Client: The target is a DUF2384 domain-containing protein from Actinomycetes: MTSAAEIAREMADEVVRTRRTVAALGAAIEAAHVRASPALARAVQAEEGLYQRIADEFGLLTSAEAGRRLGSRSKAARNLALSARRDGQLLALRRGRYDLFPGFQFDDHGARPVVAALIALGEEHERSEAGLVQWLMAPTTYLDGLRPVDVIDDPDRLLSVAREAFGVQW

The starting antibody Fv has a heavy chain (HC) and a light chain (LC), each numbered sequentially: VH: QVQLQQSGPRLVRPSQTLSLTCAISGDSITNDKAIWNWIRQSPSRGLEWLGYTRYRDSWLNDYAVSVKSRITVNPDTSRNQFTLQLNSVTPEDTALYYCARQSRAGPFGYWGQGTLVTVSS VL: QSALTQPASVSGSPGQSITISCTGTSSDVGLIFRVSWYQQHPDKAPKVLLYYAIIRSSGVSSRFSGSKSGNTASLTISGLQAEDQADYHCSSLLINNTWVFGGGTKLTVL

A model of the two together, with the target as the first chain:
């Protein structure tokens, strides 16, 4: 069984690697006069902030931990989570060679069924996994300033808001 | 825009193999977010899901129990198409056959035009 | 005997609202949450209207809406128009991850 301490260490290692990459990018620009997009640097920083907020508030699970939340009790837990992601049942964020699963998509019974519906709707409107996670974590006027994740326990409300938000252009 | 174009013979004799092809445009058959299905429709049974092929690290298939001993759905990546083979047909296999693209988490969103296949002597 | 039961026919007059039910009849049906609805005009392929019971597919009129309660999903068409005359099919994913369709409902607009 993968402990909470092991998951936390893996998340911390990923955060450290990301911060070193951003710092190295800045140094490389100065040293080599390599032209790099300021927008790229801001995008990397914003992505790190999003991951940190998810980790702090909901947890970011490894594939093994996500598989155990799906009910696996064995070495097959990693593959169960990866299969669920490939089947559009779970969202994951790619960090290097790792897939990290936001904790908000699980309840006491496993994966929240609304997540699959959101993925299906997002795919109809060409939204990426990362785009869906970002949408879930961002305040919206469709909910009077609440975040979609704040209403994840009300699946009909969540899906109604998503349909309106995704329906034309994003 | 995803489109599915069907082809194949419309008349098949009993005991022979029914073979139909579905050509895909606007998407790739190896798209792991898509599932490539065959569905048929007859007055006596209505719409009946037959089976699919999909790519997830390898080709995966599943079939309806009613036909699984006789059916094969095969991808053709070089032509971006997939085929239905139904062996040992009888007149009860006379139906309007559709191919359909299903998103992995969604419904059958794209359908071919349909091919009416008659099984008779 | 489909695992999903629909009425064979329904009718309504222009401007009225009608509702078509789709009821799961066994534990094999899985979650009614995953019900899809399709409209089929004569000589045409089915066209998806709703999925996950309540989500309207892109381009589908807001006159079409879905709901669910218990083992029953419902499709409601408000402001009935002549062009709504068609067959309507529900489908759901069985517990064994294979699809099933209801028997279909013929809607007649009087």
């Amino acid at each position: 069984m993968t402990s909470a301490a092991e998951i936390a260490r893996e998340m911390a290692d990923e955060v450290v690697r990301t911060r070193r990459t951003v710092a190295a990018l800045g140094a490389a620009i100065e040293a080599a006069h390599v032209r790099a997009s300021p927008a790229l640097a801001r995008a990397v920083q914003a992505e790190e902030g999003l991951y940190q907020r998810i980790a702090d508030e909901f947890g970011l699970l490894t594939s093994a931990e996500a598989g155990r939340r799906l009910g696996s009790r064995s070495k097959a837990a990693r593959n169960l989570a990866l299969s669920a992601r490939r089947d559009g049942q779970l969202l994951a964020l790619r960090r290097g060679r790792y897939d990290l699963f936001p904790g908000f998509q699980f309840d006491d019974h496993g994966a929240r069924p609304v997540v699959a519906a959101l993925i299906a709707l997002g795919e109809e409107h060409e939204r990426s996994e990362a785009g869906l996670v970002q949408w879930l974590m961002a305040p919206t006027t469709y909910l009077d300033g609440l975040r979609p994740v704040d209403v994840i326990d009300d699946p009909d409300r969540l899906l109604s808001v998503a349909r309106e938000a995704f329906g034309v252009q994003w | 825009q995803v489109q599915l174009q069907q082809s194949g013979p419309r008349l098949v004799r009993p005991s022979q193999t029914l073979s139909l092809t579905c050509a895909i445009s606007g998407d790739s058959i190896t798209n792991d977010k898509a599932i490539w299905n065959w569905i048929r429709q007859s007055p006596s049974r209505g719409l009946e899901w037959l089976g699919y092929t999909r790519y997830r690290d390898s080709w995966l298939n599943d079939y309806a129990v009613s036909v699984k001993s006789r059916i094969t759905v095969n991808p053709d990546t070089s032509r971006n198409q997939f085929t239905l083979q139904l062996n040992s047909v009888t007149p009860e296999d006379t139906a309007l056959y559709y191919c359909a693209r299903q998103s992995r988490a969604g419904p059958f969103g794209y359908w071919g035009q349909g091919t009416l296949v008659t099984v008779s002597s | 005997q489909s695992a999903l039961t629909q009425p064979a026919s329904v009718s309504g007059s222009p401007g009225q609202s009608i509702t078509i039910s789709c009821t799961g009849t066994s534990s094999d049906v899985g979650l009614i949450f995953r019900v899809s609805w399709y409209q089929q005009h004569p000589d045409k392929a089915p066209k998806v209207l709703l999925y996950y019971a309540i989500i309207r597919s892109s381009g589908v009129s807001s006159r079409f809406s879905g709901s669910k309660s218990g083992n029953t999903a419902s499709l409601t068409i408000s402001g009935l128009q002549a062009e709504d005359q068609a067959d309507y099919h529900c489908s759901s994913l069985l517990i064994n991850n294979t699809w099933v369709f209801g028997g279909g409902t013929k809607l007649t607009v009087l």

Consultant: Every structure and change in binding here is a prediction, not a measurement.

Client: Does the LC Gly30Glu variant retain, exceed or fall short of the starting design's binding?

Consultant: It is predicted to exceed it, so the mutation carries forward. The glycine in CDR-L1 makes no steady target contact, while glutamate just reaches target Pro113. So faint a contact does not readily explain the gain.

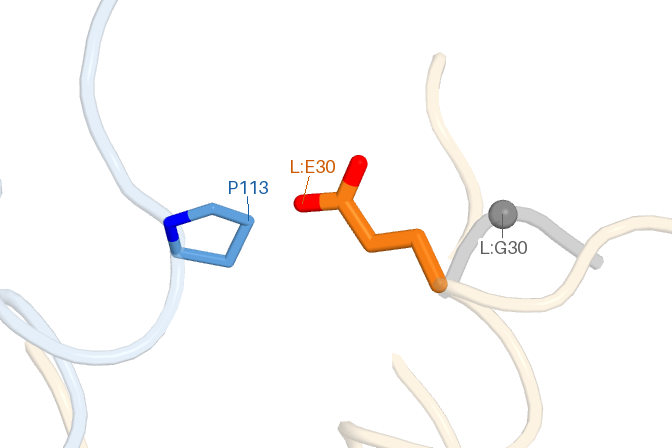
LC Gly30Glu beside target Pro113, with the old binder laid onto the new pose, the old side chain gray, the new one orange and the target's residues blue. Only one of the repeated predictions is pictured each time, with dashes for its possible hydrogen bonds; a bond that most other predictions lack is treated as absent in the text.

Client: What does HC Ser103Leu/LC Ser57Lys do to complex formation?

Consultant: Complex formation is predicted to be favoured, making this the best design so far. In CDR-H3, leucine brushes target Glu123 where serine had no steady contact. In CDR-L2, lysine gives up serine's hydrogen bond to target Glu124 and only grazes it. Elsewhere, HC Lys33 gains a salt bridge to target Glu123, and HC Ala105 stops packing against target Gly88. Positive charge near these glutamates may help, but neither mutation can be credited alone.

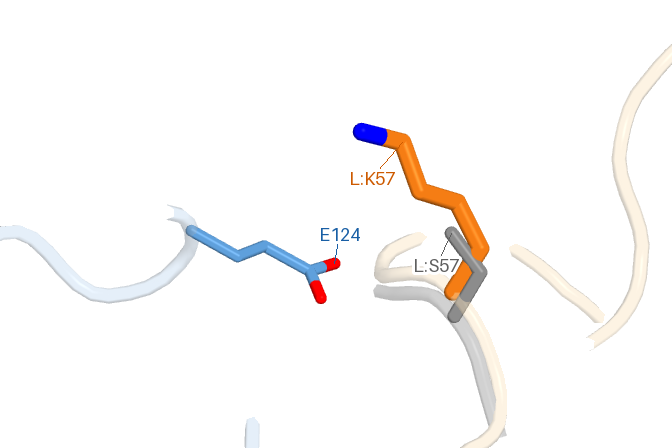
LC Ser57Lys beside target Glu124.

Client: True or false: the HC Arg104Tyr variant and the best design so far bind about equally.

Consultant: False; the variant is predicted to bind far worse. This CDR-H3 arginine hydrogen-bonds to the backbone of target Arg86, lies against target Asp87 and Gly88, and forms a salt bridge with target Glu123. Tyrosine cannot supply that charge pairing, a plausible cause, although the variant's placement is too uncertain to show its contacts.

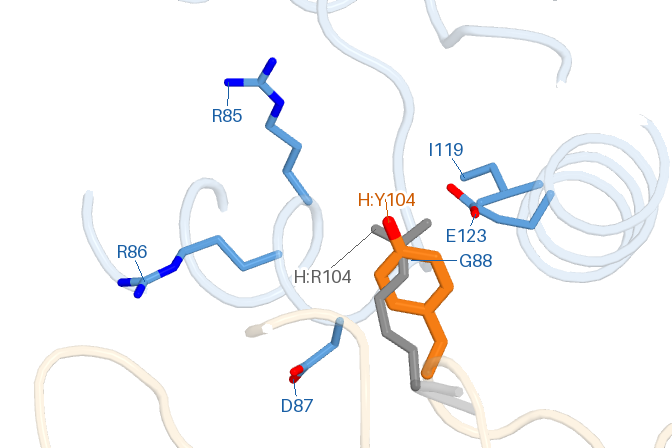
HC Arg104Tyr among target Arg85, Arg86, Asp87, Gly88, Ile119 and Glu123.

Client: Would you keep the LC Tyr52Val variant or drop it?

Consultant: Drop it; predicted binding suffers badly. The CDR-L2 tyrosine covers Ala116, Ala117 and Ala120 on a target helix. Alanines leave a shallow, nonpolar surface suited to a broad ring, and valine is probably too small to span it. That remains an inference, since the variant has no reliable modelled position.

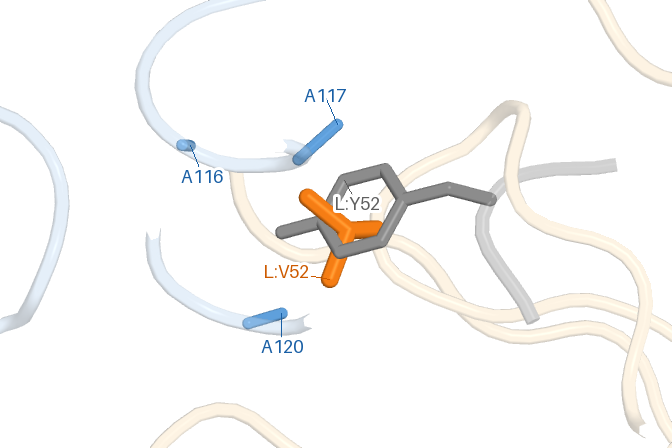
LC Tyr52Val beside target Ala116, Ala117 and Ala120.

Client: If HC Ala105His/LC Tyr52Val were the only difference from the best design so far, would binding remain the same?

Consultant: No, it is expected to decrease sharply. HC Ala105, in CDR-H3, only skims target Asp87 and Gln89, and no trustworthy structure shows what histidine does there. The valine again removes the ring from the target's alanines, which is very costly even alone. Histidine fails to rescue it, but its own effect is unknown.

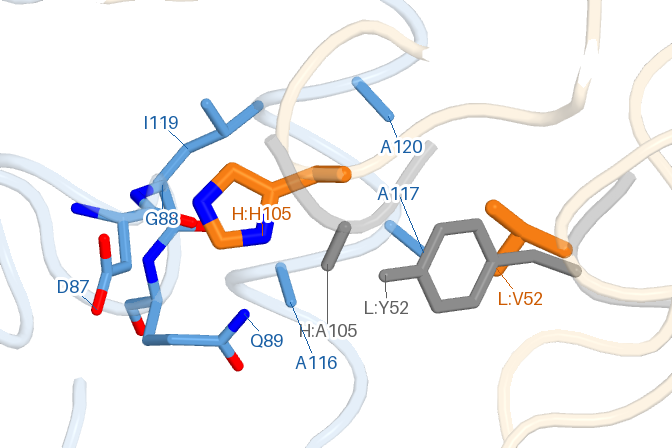
HC Ala105His/LC Tyr52Val laid onto the earlier design's pose, with target Asp87, Gly88, Gln89, Ala116, Ala117, Ile119 and Ala120.

Client: Would you anticipate weaker binding from HC Ile35Leu/Arg56Tyr?

Consultant: No, better binding is predicted, and both mutations join the best design so far. HC position 35, in CDR-H1, has no steady target contact with either residue. In CDR-H2, the arginine hydrogen-bonds to target Ser83 and pairs with target Asp87, but also presses against the like-charged target Arg86. Tyrosine keeps only the packing against Arg86.

Relief of repulsion may contribute, though the two mutations are not separated and the other changes are mixed. LC Lys57 settles against target Glu124, while HC Arg54 now sits near the positive charge of target Arg86. HC Lys33 and HC Asp57 lose their salt bridges to target Glu123 and Arg86, respectively, and HC Arg104 loses its hydrogen bond to the latter's backbone.

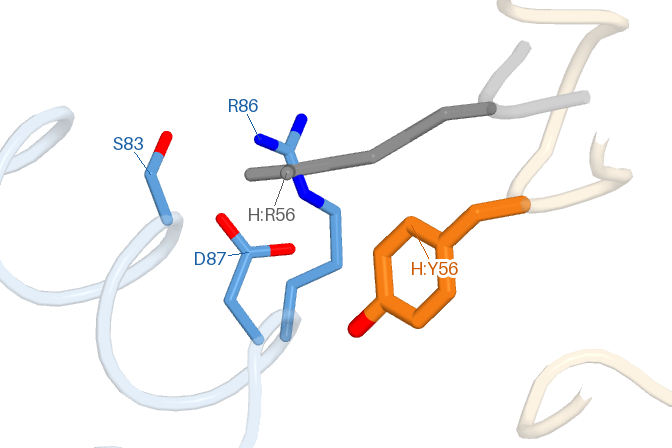
HC Arg56Tyr beside target Ser83, Arg86 and Asp87.

Client: Does LC Leu31Gly/Arg56Gln retain, exceed or fall short of the binding of that design?

Consultant: It falls short in the predictions. LC Arg56, in CDR-L2, rests against target Arg163 despite their like charges and hydrogen-bonds to it through its own backbone. Glutamine merely grazes target Arg163 and Glu124. LC position 31 has no steady contact either way, although glycine could loosen CDR-L1. Either mutation may be responsible, so removing a like-charge pair is no guarantee of improvement.

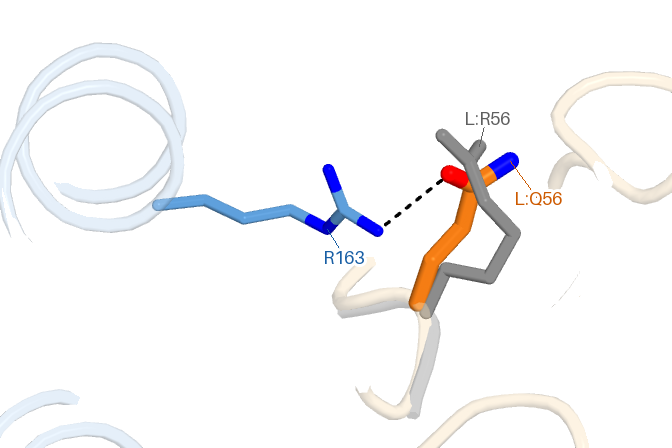
LC Arg56Gln beside target Arg163.

Client: Predict the effect of HC Asp32Thr/LC Phe33Met on complex formation.

Consultant: It is predicted to be essentially unaffected, so the best design so far stands. Neither residue at HC position 32, in CDR-H1, steadily contacts the target. LC Phe33, in CDR-L1, lies against target Pro113 and Ala117, and methionine holds on to the proline alone. LC Lys57 also loses its packing against target Glu124. A long, flexible hydrophobic side chain seems an adequate substitute for the ring.

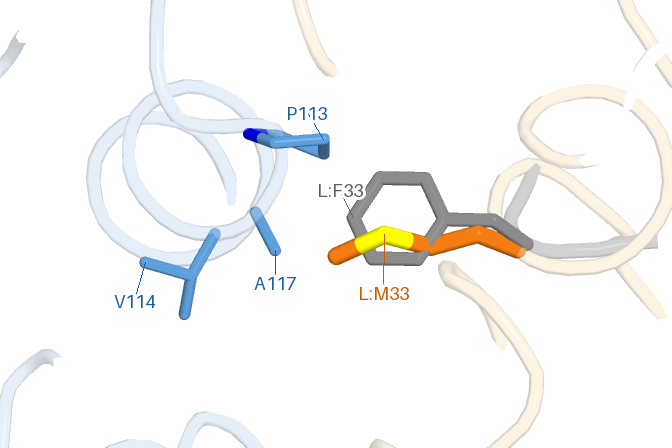
LC Phe33Met beside target Pro113, Val114 and Ala117.

Client: True or false: HC Leu103Gln/LC Phe33Val binds about as well as the best design so far.

Consultant: False; its computed binding is far worse. Glutamine brushes target Glu123 much as leucine does, but valine loses target Ala117 and scarcely reaches Pro113. New packing of HC Lys33 against target Glu123 and HC Ala105 against target Gly88 does not compensate. The contrast with methionine suggests that reach matters at LC position 33, though the glutamine may share the blame.

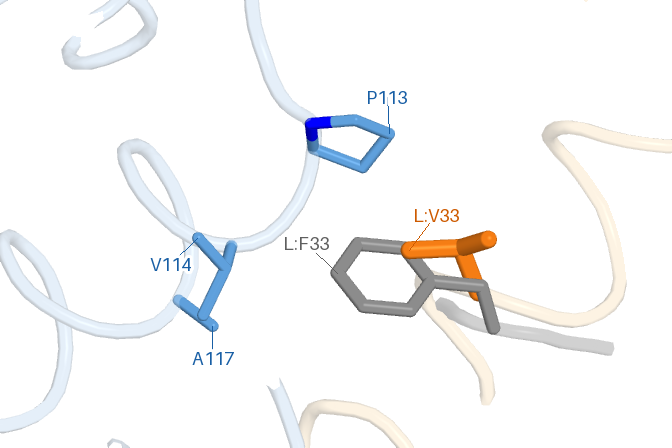
LC Phe33Val beside target Pro113, Val114 and Ala117.

Client: Keep or drop LC Tyr51Arg/Arg56Lys?

Consultant: Drop it; modelled binding suffers greatly. LC Tyr51, a framework residue, sits against target Ala120, Leu121 and Glu124 and hydrogen-bonds to that glutamate. Arginine could in principle pair with the glutamate, but is probably a poor replacement for a ring on the nonpolar part. Lysine may also disturb the contact with target Arg163. The variant cannot be placed reliably, and the two effects cannot be separated.

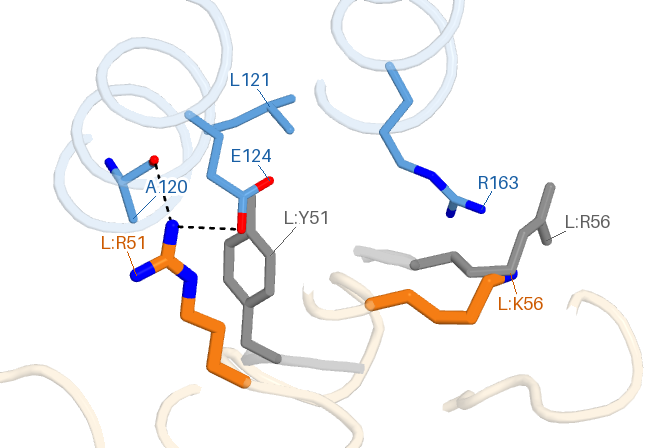
LC Tyr51Arg/Arg56Lys with target Ala120, Leu121, Glu124 and Arg163.

Client: With LC Ile54Tyr/Ser58Thr as the only difference, would binding remain the same?

Consultant: No, it is predicted to decrease. Both positions are in CDR-L2. Tyrosine keeps isoleucine's packing against target Asp156 and Leu159 and adds a hydrogen bond to the aspartate. Threonine keeps serine's backbone hydrogen bond to target Glu124 and adds a side-chain one. HC Lys33 and LC Glu30 also gain packing against target Glu123 and Pro113, respectively. These contacts do not explain the loss, a caution against judging a design by added hydrogen bonds.

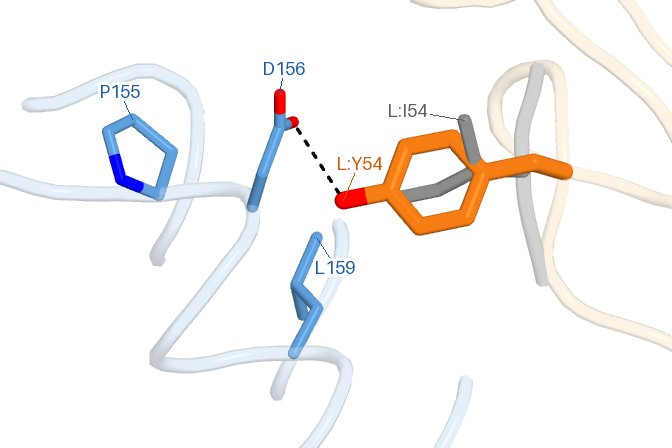
LC Ile54Tyr beside target Pro155, Asp156 and Leu159.

Client: Would you anticipate LC Ser58Arg to bind less well than the best design so far?

Consultant: No, comparable binding is expected, and the mutation is not carried forward. This position hydrogen-bonds to target Glu124 through its backbone, which arginine preserves, probably explaining the tolerance. HC Lys33 gains packing against target Glu123 without evident benefit.

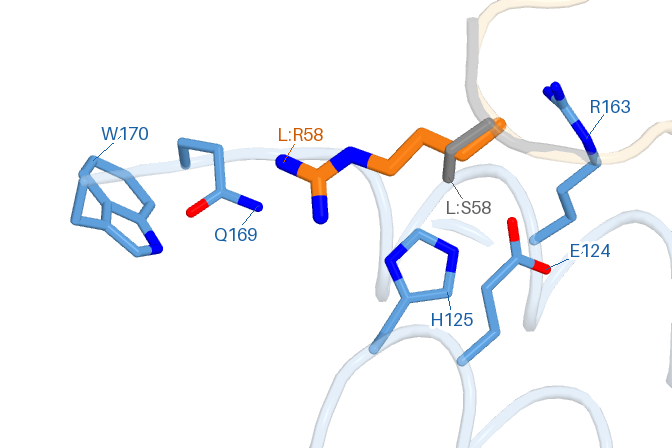
LC Ser58Arg with target Glu124, His125, Arg163, Gln169 and Trp170.

Client: Does HC Arg54Asp/LC Tyr52Phe retain, exceed or fall short of the binding of the best design so far?

Consultant: It is predicted to fall far short. HC Arg54, in CDR-H2, forms a salt bridge with target Asp87, albeit near target Arg86. Aspartate would turn that bridge into a meeting of negative charges. Phenylalanine keeps the ring that covers the target's alanines but lacks the hydroxyl. The charge reversal is a reasonable suspect, but with no dependable structure and neither mutation seen alone, phenylalanine cannot be assumed safe.

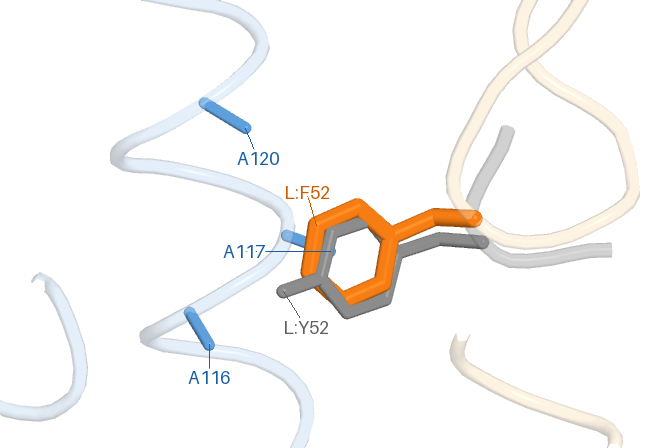
LC Tyr52Phe beside target Ala116, Ala117 and Ala120.

Client: How does LC Tyr51Ile affect complex formation?

Consultant: It is predicted to be strongly disfavoured. Isoleucine is hydrophobic, but cannot make tyrosine's hydrogen bond to target Glu124 and probably covers target Ala120 and Leu121 less well. Its actual contacts are unresolved. Together with the arginine variant, this suggests that the site wants a ring and a polar tip in one side chain.

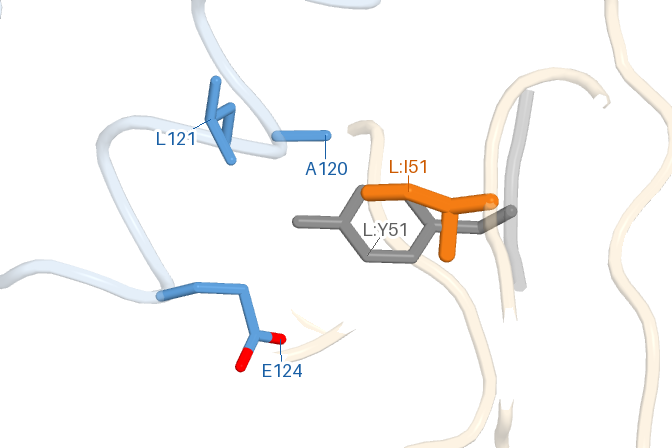
LC Tyr51Ile beside target Ala120, Leu121 and Glu124.

Client: True or false: LC Glu30Asp/Tyr52Ile and the best design so far bind about equally.

Consultant: False; much weaker binding is predicted, with no convincing placement on the target. Aspartate shortens a side chain that only just reaches target Pro113, while isoleucine removes the ring from target Ala116, Ala117 and Ala120. The isoleucine is the likelier cause, given how the similarly branched valine fares, although aspartate may contribute.

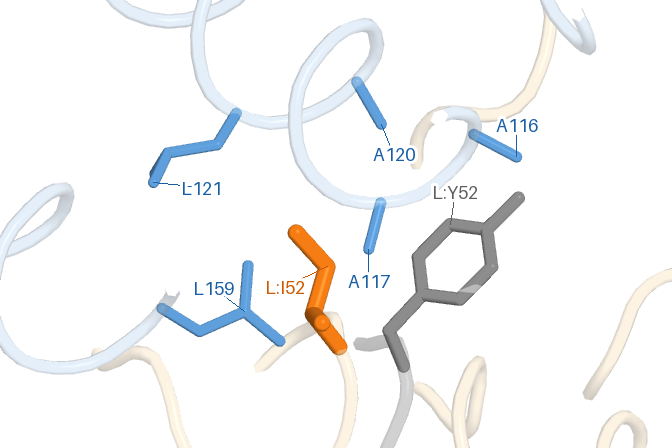
LC Tyr52Ile with target Ala116, Ala117, Ala120, Leu121 and Leu159.

Client: Would you keep or drop HC Arg104Tyr/LC Lys57Tyr?

Consultant: Drop it; computed binding falls steeply. LC Tyr57 lies against target Glu124 as lysine does. HC Tyr104 packs broadly across target Arg86, Asp87, Gly88, Ile119 and Glu123, and HC Lys33 gains contact with that last residue. However, arginine's salt bridge to target Glu123 and its hydrogen bond to the backbone of target Arg85 are gone. Since HC Arg104Tyr also fares badly alone, packing appears unable to replace those polar interactions.

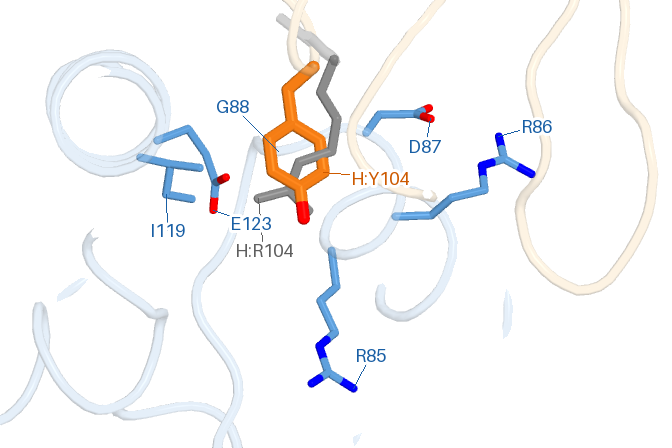
HC Arg104Tyr among target Arg85, Arg86, Asp87, Gly88, Ile119 and Glu123.

Client: Which design is best overall?

Consultant: The one carrying HC Ile35Leu/Arg56Tyr/Ser103Leu and LC Gly30Glu/Ser57Lys. It is predicted to bind far better than the start, with a confidently modelled interface: VH: QVQLQQSGPRLVRPSQTLSLTCAISGDSITNDKALWNWIRQSPSRGLEWLGYTRYYDSWLNDYAVSVKSRITVNPDTSRNQFTLQLNSVTPEDTALYYCARQLRAGPFGYWGQGTLVTVSS VL: QSALTQPASVSGSPGQSITISCTGTSSDVELIFRVSWYQQHPDKAPKVLLYYAIIRKSGVSSRFSGSKSGNTASLTISGLQAEDQADYHCSSLLINNTWVFGGGTKLTVL

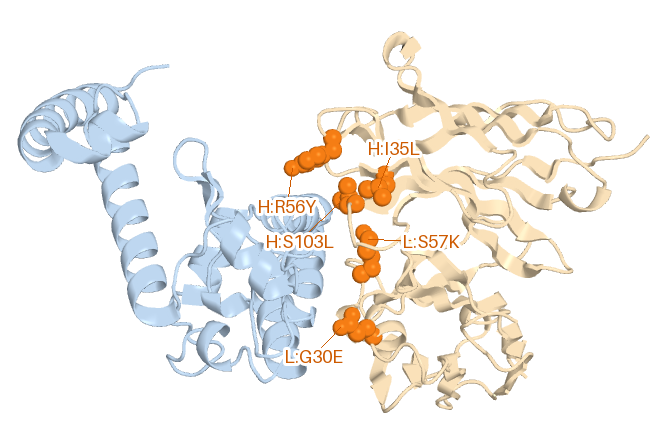
The whole final complex, with the target pale blue, the binder pale orange and side chains that differ from the start as orange spheres.

Client: What does this target want from a binder?

Consultant: The predictions favour tyrosines at LC 51 and LC 52, covering the target helix from Ala116 to Glu124, and arginine at HC 104, linking target Glu123 to the backbone around target Arg85. These preferences have the clearest support, from single mutations.

Paired mutations more tentatively favour phenylalanine or methionine at LC 33 against target Pro113, isoleucine at LC 54 against target Leu159, arginine at LC 56 beside target Arg163, arginine at HC 54 opposite target Asp87, and a neutral ring at HC 56 against target Arg86. Glutamate is preferred to glycine at LC 30, while LC 58 makes its contact through the backbone and accepts serine or arginine.

The predictions argue against replacing the LC interface rings with short, branched side chains, trading the charge at HC 104 for bulk, or assuming that more contacts make a better design.